# Antibody Fv variants against an antibiotic biosynthesis monooxygenase

The target, an antibiotic biosynthesis monooxygenase from Actinomycetota: MILEHAWLTVIEGREAEFESAMAKAFAIIESAPGCHGAEVRRVVESLNYVLIVKWDSVKAHMEGFRTSPLFEEWRAATHHFYSEKPYVIHYSEPIAR

The starting Fv: VH: QVQLQESGPGLVKPSETLSLTCTVSGFTSPIRQDHWVRQAPGKGLEWLGVIGASGYTDYNTPFTSRLTISVDTSKNQFSLKLSSVTAADTAVYYCARKPLLGSIHWGQGTLVTVSS VL: EIVLTQSPDFQSVTPKEKVTITCRASQSVEYRLHWYQQKPDQSPKLLIKHVKKLESGIPSRFSGSGSGTDFTLTINSLEAEDAATYYCQQSNDSTETFGQGTKLEIK

Predicted structure:
Amino acid sequence: MILEHAWLTVIEGREAEFESAMAKAFAIIESAPGCHGAEVRRVVESLNYVLIVKWDSVKAHMEGFRTSPLFEEWRAATHHFYSEKPYVIHYSEPIAR
Amino acid sequence: QVQLQESGPGLVKPSETLSLTCTVSGFTSPIRQDHWVRQAPGKGLEWLGVIGASGYTDYNTPFTSRLTISVDTSKNQFSLKLSSVTAADTAVYYCARKPLLGSIHWGQGTLVTVSS
Amino acid sequence: EIVLTQSPDFQSVTPKEKVTITCRASQSVEYRLHWYQQKPDQSPKLLIKHVKKLESGIPSRFSGSGSGTDFTLTINSLEAEDAATYYCQQSNDSTETFGQGTKLEIK
């Protein structure tokens, strides 16, 4: 299982609207095949947000979700709040102890 | 100092595939978005598309059937392929990198001529 | 698809004058509107990000305003080096587009 990390830049002044809309939008991405949960956190040191999503694989995210009608619903619900396209990277499974 | 350099053939025949590579040198954050933009002689800027570090792409609508943007992270390169070119695709092609934090960086541009 | 229409297409200007360039979007882009400067044979240069945020190193005579569909770039006291073509650019949805450009020349 891998993590998606999306760095989000929300339009100044629309933070409260974004947080409210995102709370409703989680149902969209969490219904995607291979998704095991999503959360958004505010960055403590700045006015940015991070979206963290657990996926079965990078393929489930990039080839499954991003090419699906669910992604178009997700984009419609969330992307108009961003001043820039999200910056997206993936993290591996936890490093073994 | 960050530098972007476009490379590829300056002349392409009609109906063939235009292929360009942008090589990035100097320190850049691996979290970034990489763009291709073109400008026909005497005309305005036209955005072609973007590729993120994760490999996701978005293409300008007229190009969705002909354009492929790809990334080679190990070589710090990203590339453009535009298939089935015509004289209308003659332009200066720019690559650009927008790092997560910081200013956008542009290449100097390379002229590609499609000659029938 | 979002179309950006700039006005005017061309303007001949005198140094020290105030210059105003407008950009109108076919649908709302909120604050996802940026301004670029391009001099002959040069790459585009970002001037203003998110309507009004001046990029580092850009002179304070440049300013931006607007929201939604109507945006303005202002040069409060034109200098000869400001002769260039100016583009608005939007980053609203999955695609980005440029306006057609406004060319400023010195009288």
């Amino acid at each position: 299982m891998i993590l998606e990390h999306a760095w989000l830049t929300v339009i100044e002044g629309r933070e409260a609207e974004f947080e409210s809309a995102m709370a409703k939008a989680f149902a969209i991405i969490e219904s995607a095949p291979g998704c095991h949960g999503a959360e958004v956190r505010r960055v403590v040191e700045s006015l940015n947000y991070v979206l963290i999503v657990k996926w079965d694989s990078v393929k489930a995210h990039m080839e499954g979700f991003r090419t699906s009608p669910l992604f178009e619903e997700w984009r419609a619900a969330t992307h108009h709040f961003y001043s820039e396209k999200p910056y997206v990277i993936h993290y591996s499974e936890p490093i073994a102890r | 100092q960050v530098q972007l350099q476009e490379s590829g053939p300056g002349l392409v025949k009609p109906s063939e595939t235009l292929s360009l590579t942008c090589t990035v040198s100097g320190f850049t954050s691996p979290i970034r978005q990489d763009h291709w933009v073109r400008q026909a002689p005497g005309k305005g800027l036209e955005w072609l598309g973007v590729i993120g570090a994760s490999g996701y792409t978005d293409y300008n609508t007229p190009f969705t059937s002909r354009l492929t943007i790809s990334v080679d992270t190990s070589k710090n390169q990203f590339s453009l392929k535009l298939s089935s070119v015509t004289a209308a695709d003659t332009a200066v092609y720019y690559c650009a990198r927008k790092p997560l934090l910081g200013s956008i960086h542009w290449g100097q541009g390379t002229l590609v001529t499609v000659s029938s | 698809e979002i179309v950006l229409t700039q006005s005017p297409d061309f303007q001949s200007v005198t140094p020290k004058e105030k210059v105003t360039i407008t950009c109108r979007a076919s649908q709302s882009v909120e604050y996802r509107l940026h301004w670029y400067q391009q001099k002959p044979d040069q790459s585009p240069k970002l001037l203003i990000k998110h309507v009004k945020k001046l990029e580092s190193g850009i002179p304070s005579r440049f300013s931006g305003s607007g929201s939604g569909t109507d945006f303005t770039l202002t040069i409060n006291s034109l200098e000869a080096e400001d002769a260039a073509t100016y583009y608005c650019q939007q980053s609203n949805d999955s695609t980005e587009t440029f306006g057609q450009g406004t060319k400023l020349e010195i009288k």

The site centered on target residues S83 to H90, a loop running into a strand. The heavy chain covered target K85 and the hydrophobic stretch Y87, V88 and I89, and also reached W7 and R66. The light chain lay against target H80, Y82 to K85, and a second loop carrying I11, E12 and R14.

All structures here were computer models, so every outcome is a prediction and none is a measurement. Each trial was made from, and compared with, the best design so far, called the incumbent. Residues are numbered sequentially along each chain, without an antibody numbering scheme.

## CDR-H2 and CDR-L3 along target K85 to V88

In trial 1, heavy-chain A53->M was predicted to bind more weakly. The CDR-H2 alanine had only grazed target V88, and with methionine the complex could not be modeled with confidence. There may have been too little room for a long side chain, but no reliable contacts were available to show that.

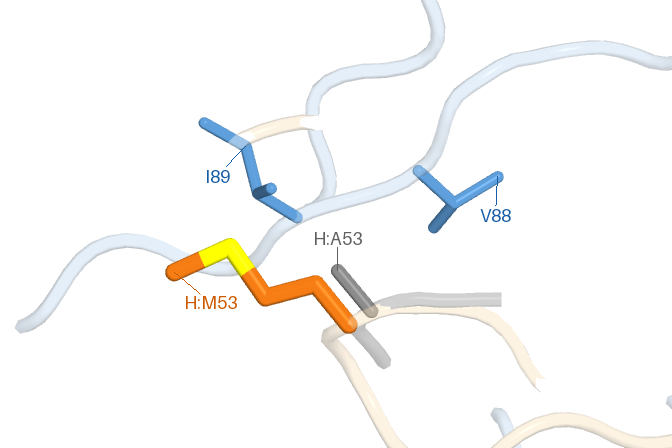
Heavy-chain A53->M, with the old side chain in gray, the new one in orange, and target V88 and I89 in blue. Here and below, any dashes link polar atoms that lie close in one sampled model; the text follows the consensus of the predictions, so the two can differ.

Trial 2, heavy-chain A53->P, was predicted to be harmless but no improvement, so alanine stayed. Proline made the same marginal contact with target V88, while neighboring heavy-chain S54 gained a hydrogen bond to target H90. Together, these trials suggested a position suited to compact residues.

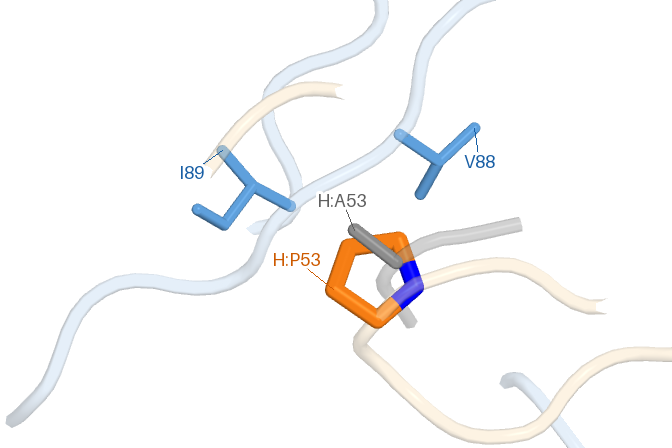
Heavy-chain A53->P beside target V88 and I89.

Light-chain S94->G, in trial 3, was expected to hurt. This CDR-L3 serine had used its backbone to hydrogen-bond with target K85, and the variant had no reliable placement on the target. Glycine retains those backbone atoms, so the cost may have come from a more flexible loop.

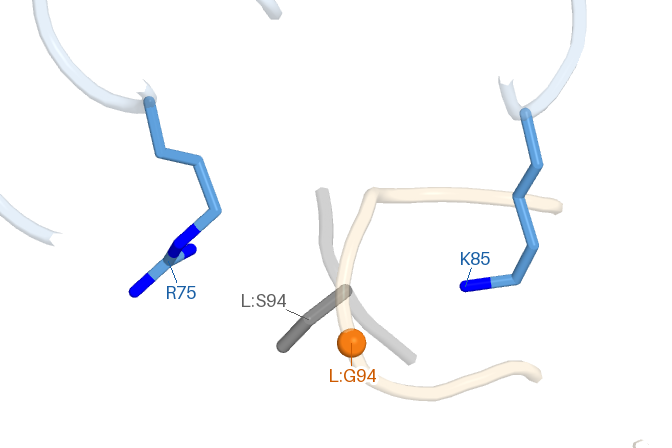
Light-chain S94->G with target R75 and K85.

Trial 4 made heavy-chain Y56->D, which was predicted to bind far more tightly and became the incumbent. The CDR-H2 tyrosine had rested against target R66 and V88 and hydrogen-bonded to the backbone of P86. Aspartate instead formed a salt bridge with target K85, the lysine that heavy-chain D58 had paired with from the start.

Heavy-chain S54 also gained a hydrogen bond to the target V88 backbone, while light-chain Y31 lost its packing against target I11 and light-chain D93 lost its backbone bond to target K85. Pairing a short acid with the lysine, and perhaps letting CDR-H2 settle against the strand, apparently outweighed those losses.

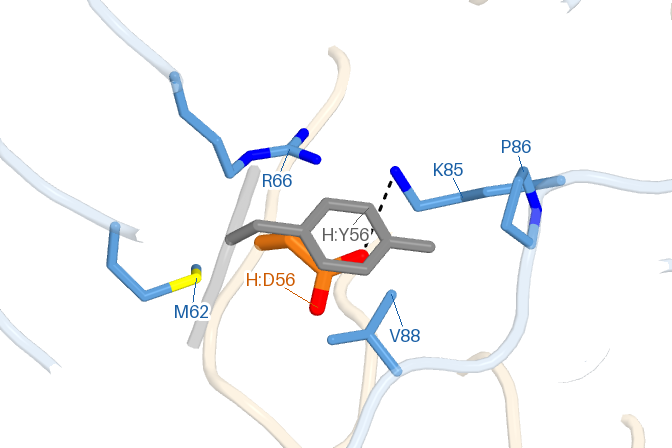
Heavy-chain Y56->D among target M62, R66, K85, P86 and V88.

## Around target E84 and K85

In trial 5, light-chain K49->R left predicted affinity about the same and was not kept. This framework lysine had formed a salt bridge with target E84 in the starting design, but had no consistent contact in the incumbent. Arginine preserved the charge and only brushed E84, so little was exchanged.

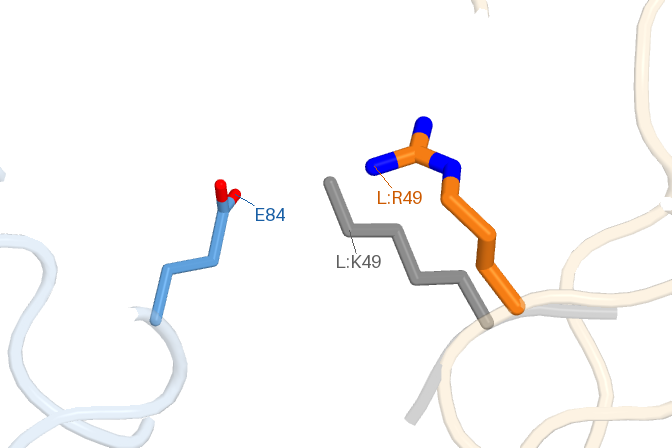
Light-chain K49->R near target E84.

Predicted affinity was far lower with heavy-chain Q33->E in trial 6. The CDR-H1 glutamine had hydrogen-bonded to the backbone of target K85 and P86 while packing against K85 and Y87. The glutamate variant gave no trustworthy complex. Glutamate has nearly the same shape, but its charged carboxylate cannot donate a hydrogen bond as an amide can, which plausibly made it a poor partner for that backbone.

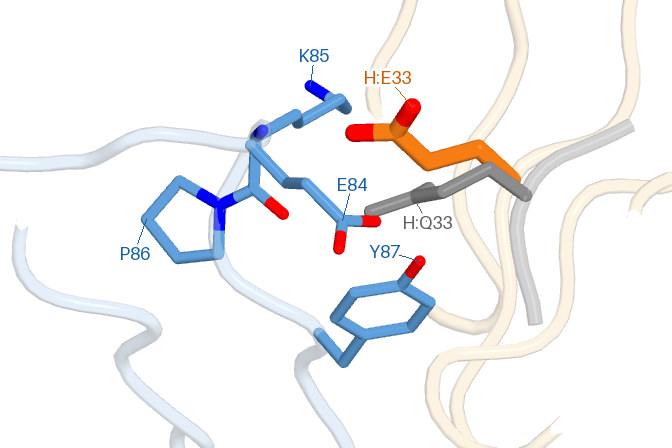
Heavy-chain Q33->E, with the variant laid onto the earlier design's pose beside target E84, K85, P86 and Y87.

## The heavy chain at the target strand and nearby helix

Heavy-chain S54->I was predicted to bind better in trial 7 and was carried forward. Serine had touched target V88 and hydrogen-bonded to its backbone and to H90. Isoleucine gave up those bonds and packed against target M62 on the helix and V88, I89 and H90 on the strand. Covering this largely nonpolar patch probably paid for the change, even though heavy-chain I31 lost contact with target I89 and heavy-chain K98 lost a hydrogen bond to target Y87.

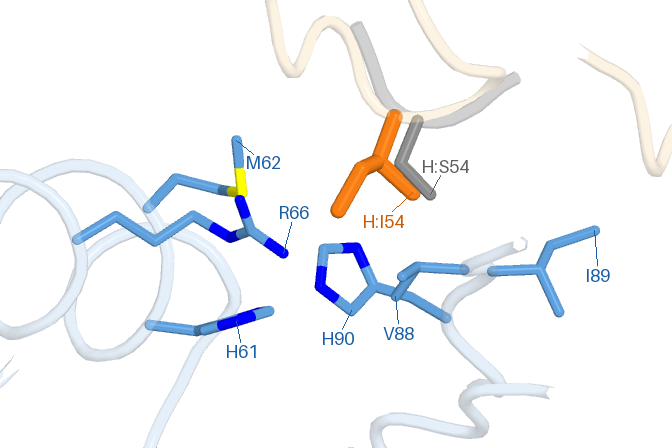
Heavy-chain S54->I with target H61, M62, R66, V88, I89 and H90.

Trial 8, heavy-chain D56->L, was predicted to be harmful. Leucine traded the salt bridge to target K85 for packing against M62, R66 and V88, and heavy-chain I31 regained target I89. Both leucine and the original tyrosine lay against R66 and V88, and both fell short of aspartate. This suggested that charge pairing mattered more here than covering extra surface.

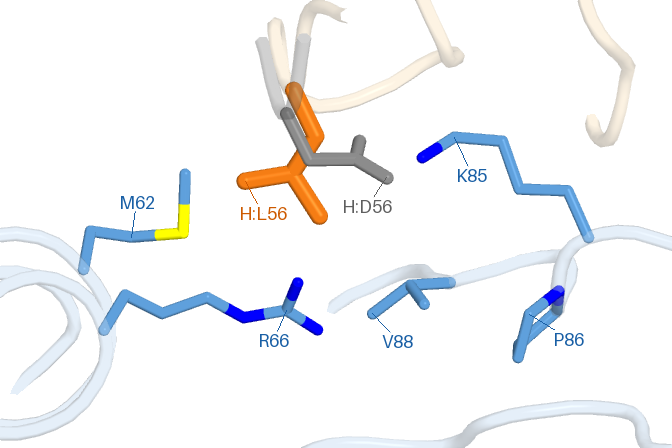
Heavy-chain D56->L among target M62, R66, K85, P86 and V88.

Heavy-chain P99->Y in CDR-H3, trial 9, was expected to make little difference, and proline remained. Either residue made only glancing contact with target Y87, so the aromatic ring added almost no interface. Heavy-chain I31 and L101 picked up packing against target I89 and W7, respectively, without a net benefit.

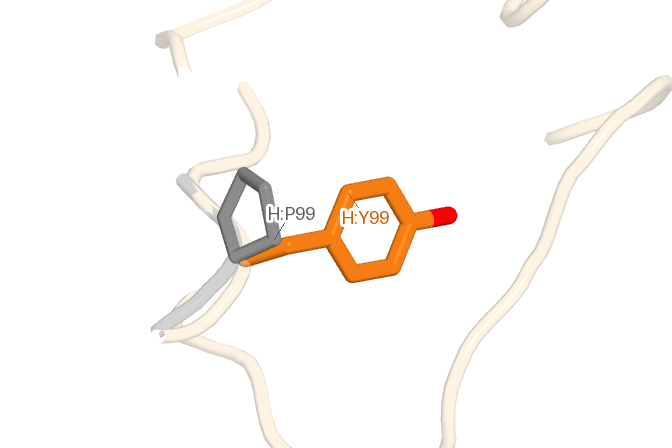
Heavy-chain P99->Y, with no target residue close enough to be drawn.

## CDR-L1 and CDR-H3

In trial 10, light-chain R32->W was predicted to bind far worse. The CDR-L1 arginine had hydrogen-bonded to the backbone of target H80 and Y82 and packed against S83, although it sat near the like charge of target R14. Tryptophan lost those backbone bonds, lay against target T9 and S83, and hydrogen-bonded to S83. Heavy-chain I31 also gained contact with target I89, and light-chain E30 with target I11. Neither the new contacts nor removing the charge compensated, though this trial alone could not separate the cost of losing arginine from that of adding a large ring.

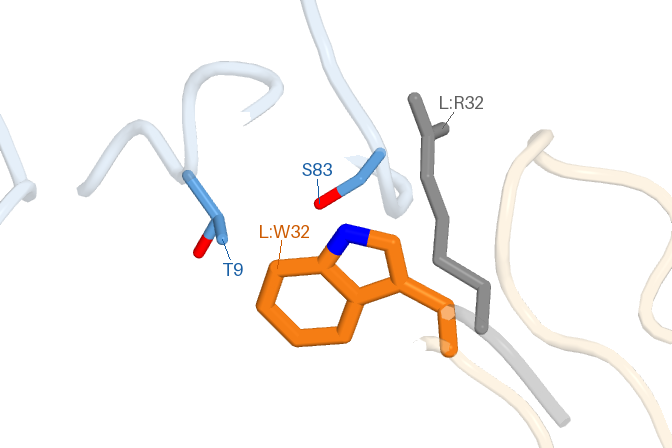
Light-chain R32->W near target T9 and S83, with the old binder laid onto the new pose.

Trial 11 combined heavy-chain G102->S with light-chain Y31->N. The pair was expected to help, and both entered the incumbent. Heavy-chain position 102 in CDR-H3 had no consistent target contact before or after. Light-chain Y31 had none either, and asparagine only skimmed target I11, E12 and S83.

The clearer changes lay elsewhere: heavy-chain I31 packed against target I89, heavy-chain K98 hydrogen-bonded to target Y87, and heavy-chain L101 met target W7. An indirect effect on loop shape or seating was plausible, but neither replacement was tried alone, so neither could be given the credit.

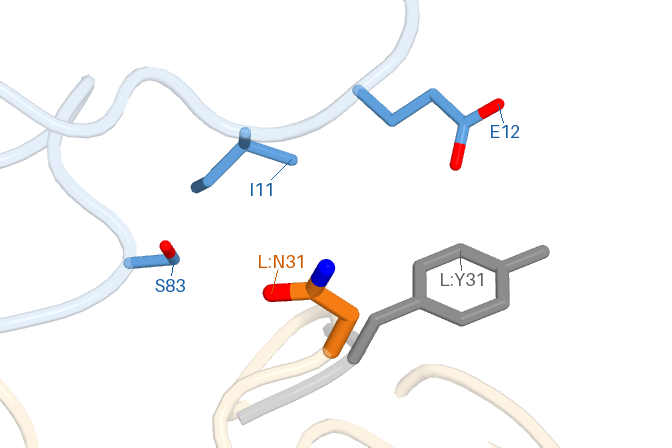
Light-chain Y31->N beside target I11, E12 and S83.

## The heavy chain around target W7, Y87 and V88

Heavy-chain K98->H was predicted to be neutral in trial 12 and was not adopted. Lysine had hydrogen-bonded to target Y87, and histidine reached the same residue through its own backbone. One polar contact seemed to stand in for the other.

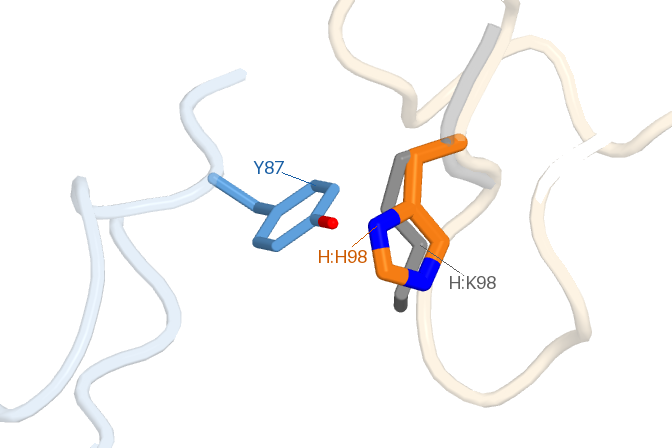
Heavy-chain K98->H next to target Y87.

With heavy-chain Q33->D, trial 13 was predicted to bind more weakly. Aspartate kept the packing against target Y87 and formed a salt bridge with K85, but lost glutamine's bonds to the K85 and P86 backbone. Heavy-chain D56 gained packing and a salt bridge with target R66, whereas heavy-chain D58 lost its bridge to K85 and heavy-chain L101 left target W7.

Both acids had therefore fared worse than the amide at this position. The likely lesson was that a nearby lysine does not justify an acid when the existing residue already satisfies the target backbone, especially if the new bridge displaces another.

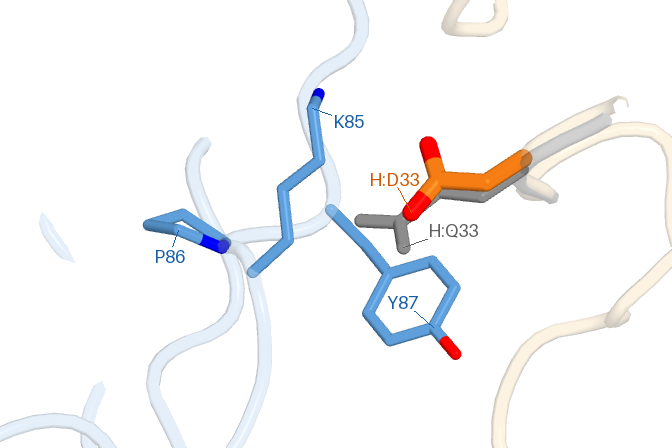
Heavy-chain Q33->D with target K85, P86 and Y87.

Trial 14, heavy-chain L101->M, left predicted affinity essentially unchanged, so leucine stayed. Both side chains rested against target W7, consistent with a contact that accepted nonpolar residues of similar size.

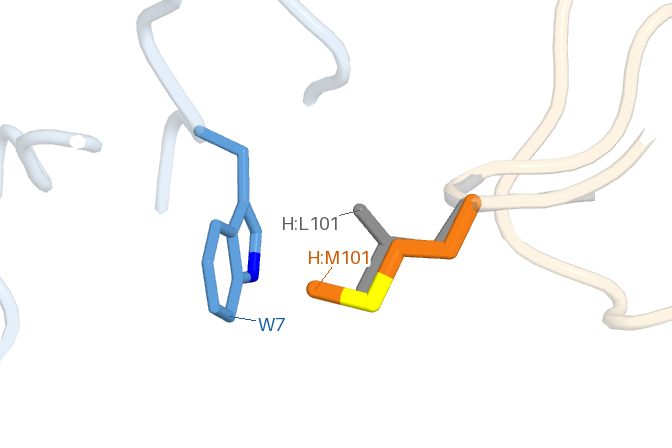
Heavy-chain L101->M beside target W7.

Heavy-chain I54->T was expected to hurt in trial 15. Threonine touched the same target residues, M62, V88, I89 and H90, so the contact partners alone did not explain the drop. Being smaller and more polar, it probably covered the patch less favorably, which also fitted isoleucine's advantage over serine.

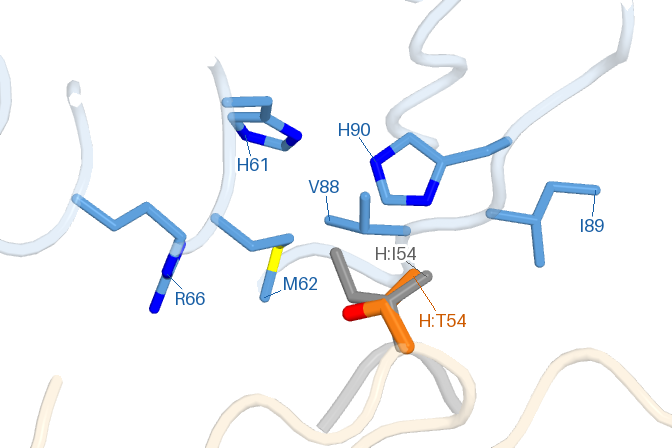
Heavy-chain I54->T with target H61, M62, R66, V88, I89 and H90.

## CDR-L1 beside target S83

Trial 16 repeated light-chain R32->W on the incumbent from trial 11, and predicted affinity was again far lower. Tryptophan packed against target T9 and S83 without arginine's bonds to the H80 and Y82 backbone. Light-chain N31 gained a hydrogen bond to target E12, and heavy-chain D56 gained packing against target K85. The losses spanned both chains: light-chain E30 no longer bridged to target R14, and heavy-chain K98 and L101 lost target Y87 and W7. The ring may have shifted how the whole Fv sat.

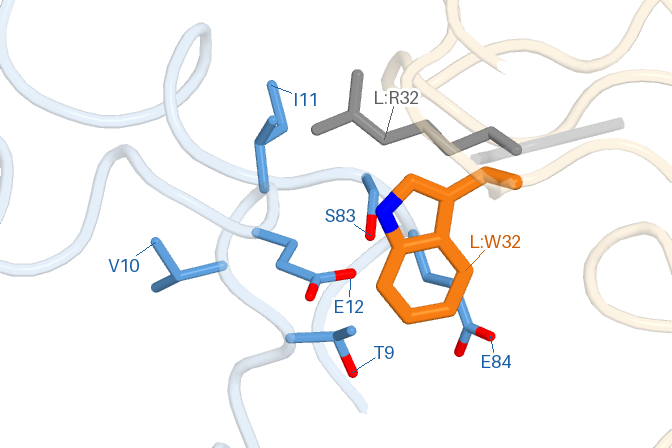
Light-chain R32->W, with the old binder laid onto the new pose, among target T9, V10, I11, E12, S83 and E84.

In trial 17, light-chain R32->T was predicted to be harmless, and with no gain the incumbent stood. Threonine also lacked the backbone bonds, but packed against target I11 and S83. Light-chain S91 gained a hydrogen bond to the target S83 backbone, while light-chain H50 lost its packing against that residue. Since arginine's bonds could be given up here, tryptophan's penalty more likely reflected its rigid bulk.

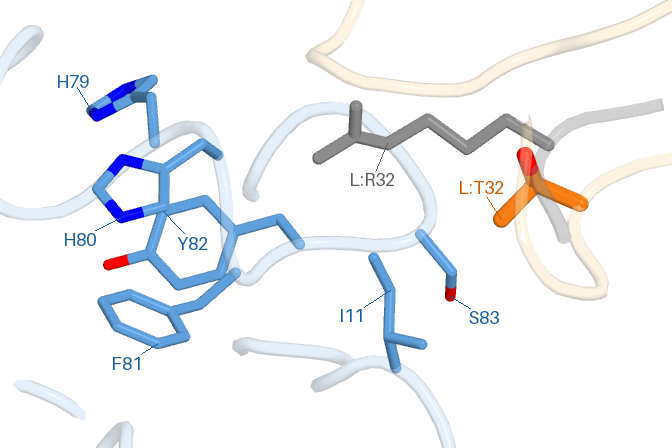
Light-chain R32->T with target I11, H79, H80, F81, Y82 and S83.

## The interface as a whole

The best design overall came from trial 11: VH: QVQLQESGPGLVKPSETLSLTCTVSGFTSPIRQDHWVRQAPGKGLEWLGVIGAIGDTDYNTPFTSRLTISVDTSKNQFSLKLSSVTAADTAVYYCARKPLLSSIHWGQGTLVTVSS VL: EIVLTQSPDFQSVTPKEKVTITCRASQSVENRLHWYQQKPDQSPKLLIKHVKKLESGIPSRFSGSGSGTDFTLTINSLEAEDAATYYCQQSNDSTETFGQGTKLEIK

It carried heavy-chain S54->I, Y56->D and G102->S together with light-chain Y31->N. It was predicted to bind far better than the starting Fv, and its interface was modeled with confidence.

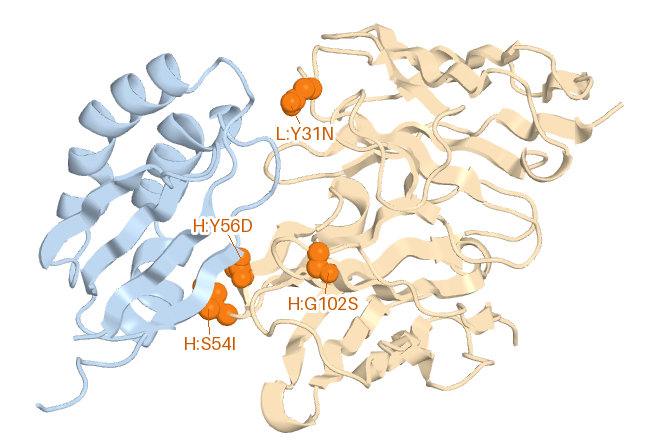
The whole final complex, with the target in pale blue, the binder in pale orange, and side chains that differ from the start as orange spheres.

The predictions favored three kinds of heavy-chain side chain along the target's loop and strand: an amide at 33 for the K85 and P86 backbone, a short acid at 56 for the K85 charge, and a branched hydrophobic residue at 54 for the patch formed by M62, V88, I89 and H90. They also favored heavy-chain S102 and light-chain N31 as a pair.

Around that core, heavy-chain D58 bridged to target R75 and K85, and heavy-chain I31, L100 and L101 covered target W7, Y87 and I89. Light-chain E30 and D93 paired with target R14 and R75, respectively. Of these supporting residues only L101 was varied, and it tolerated methionine. Heavy-chain 98 and 99 and light-chain 49 each accepted the replacement tried, and light-chain 32 accommodated arginine or threonine.

On the heavy chain, the predictions argued against acids at 33, methionine at 53, small polar residues at 54, and trading the salt bridge at 56 for packing. On the light chain, they disfavored glycine at 94 and, most strongly, tryptophan at 32.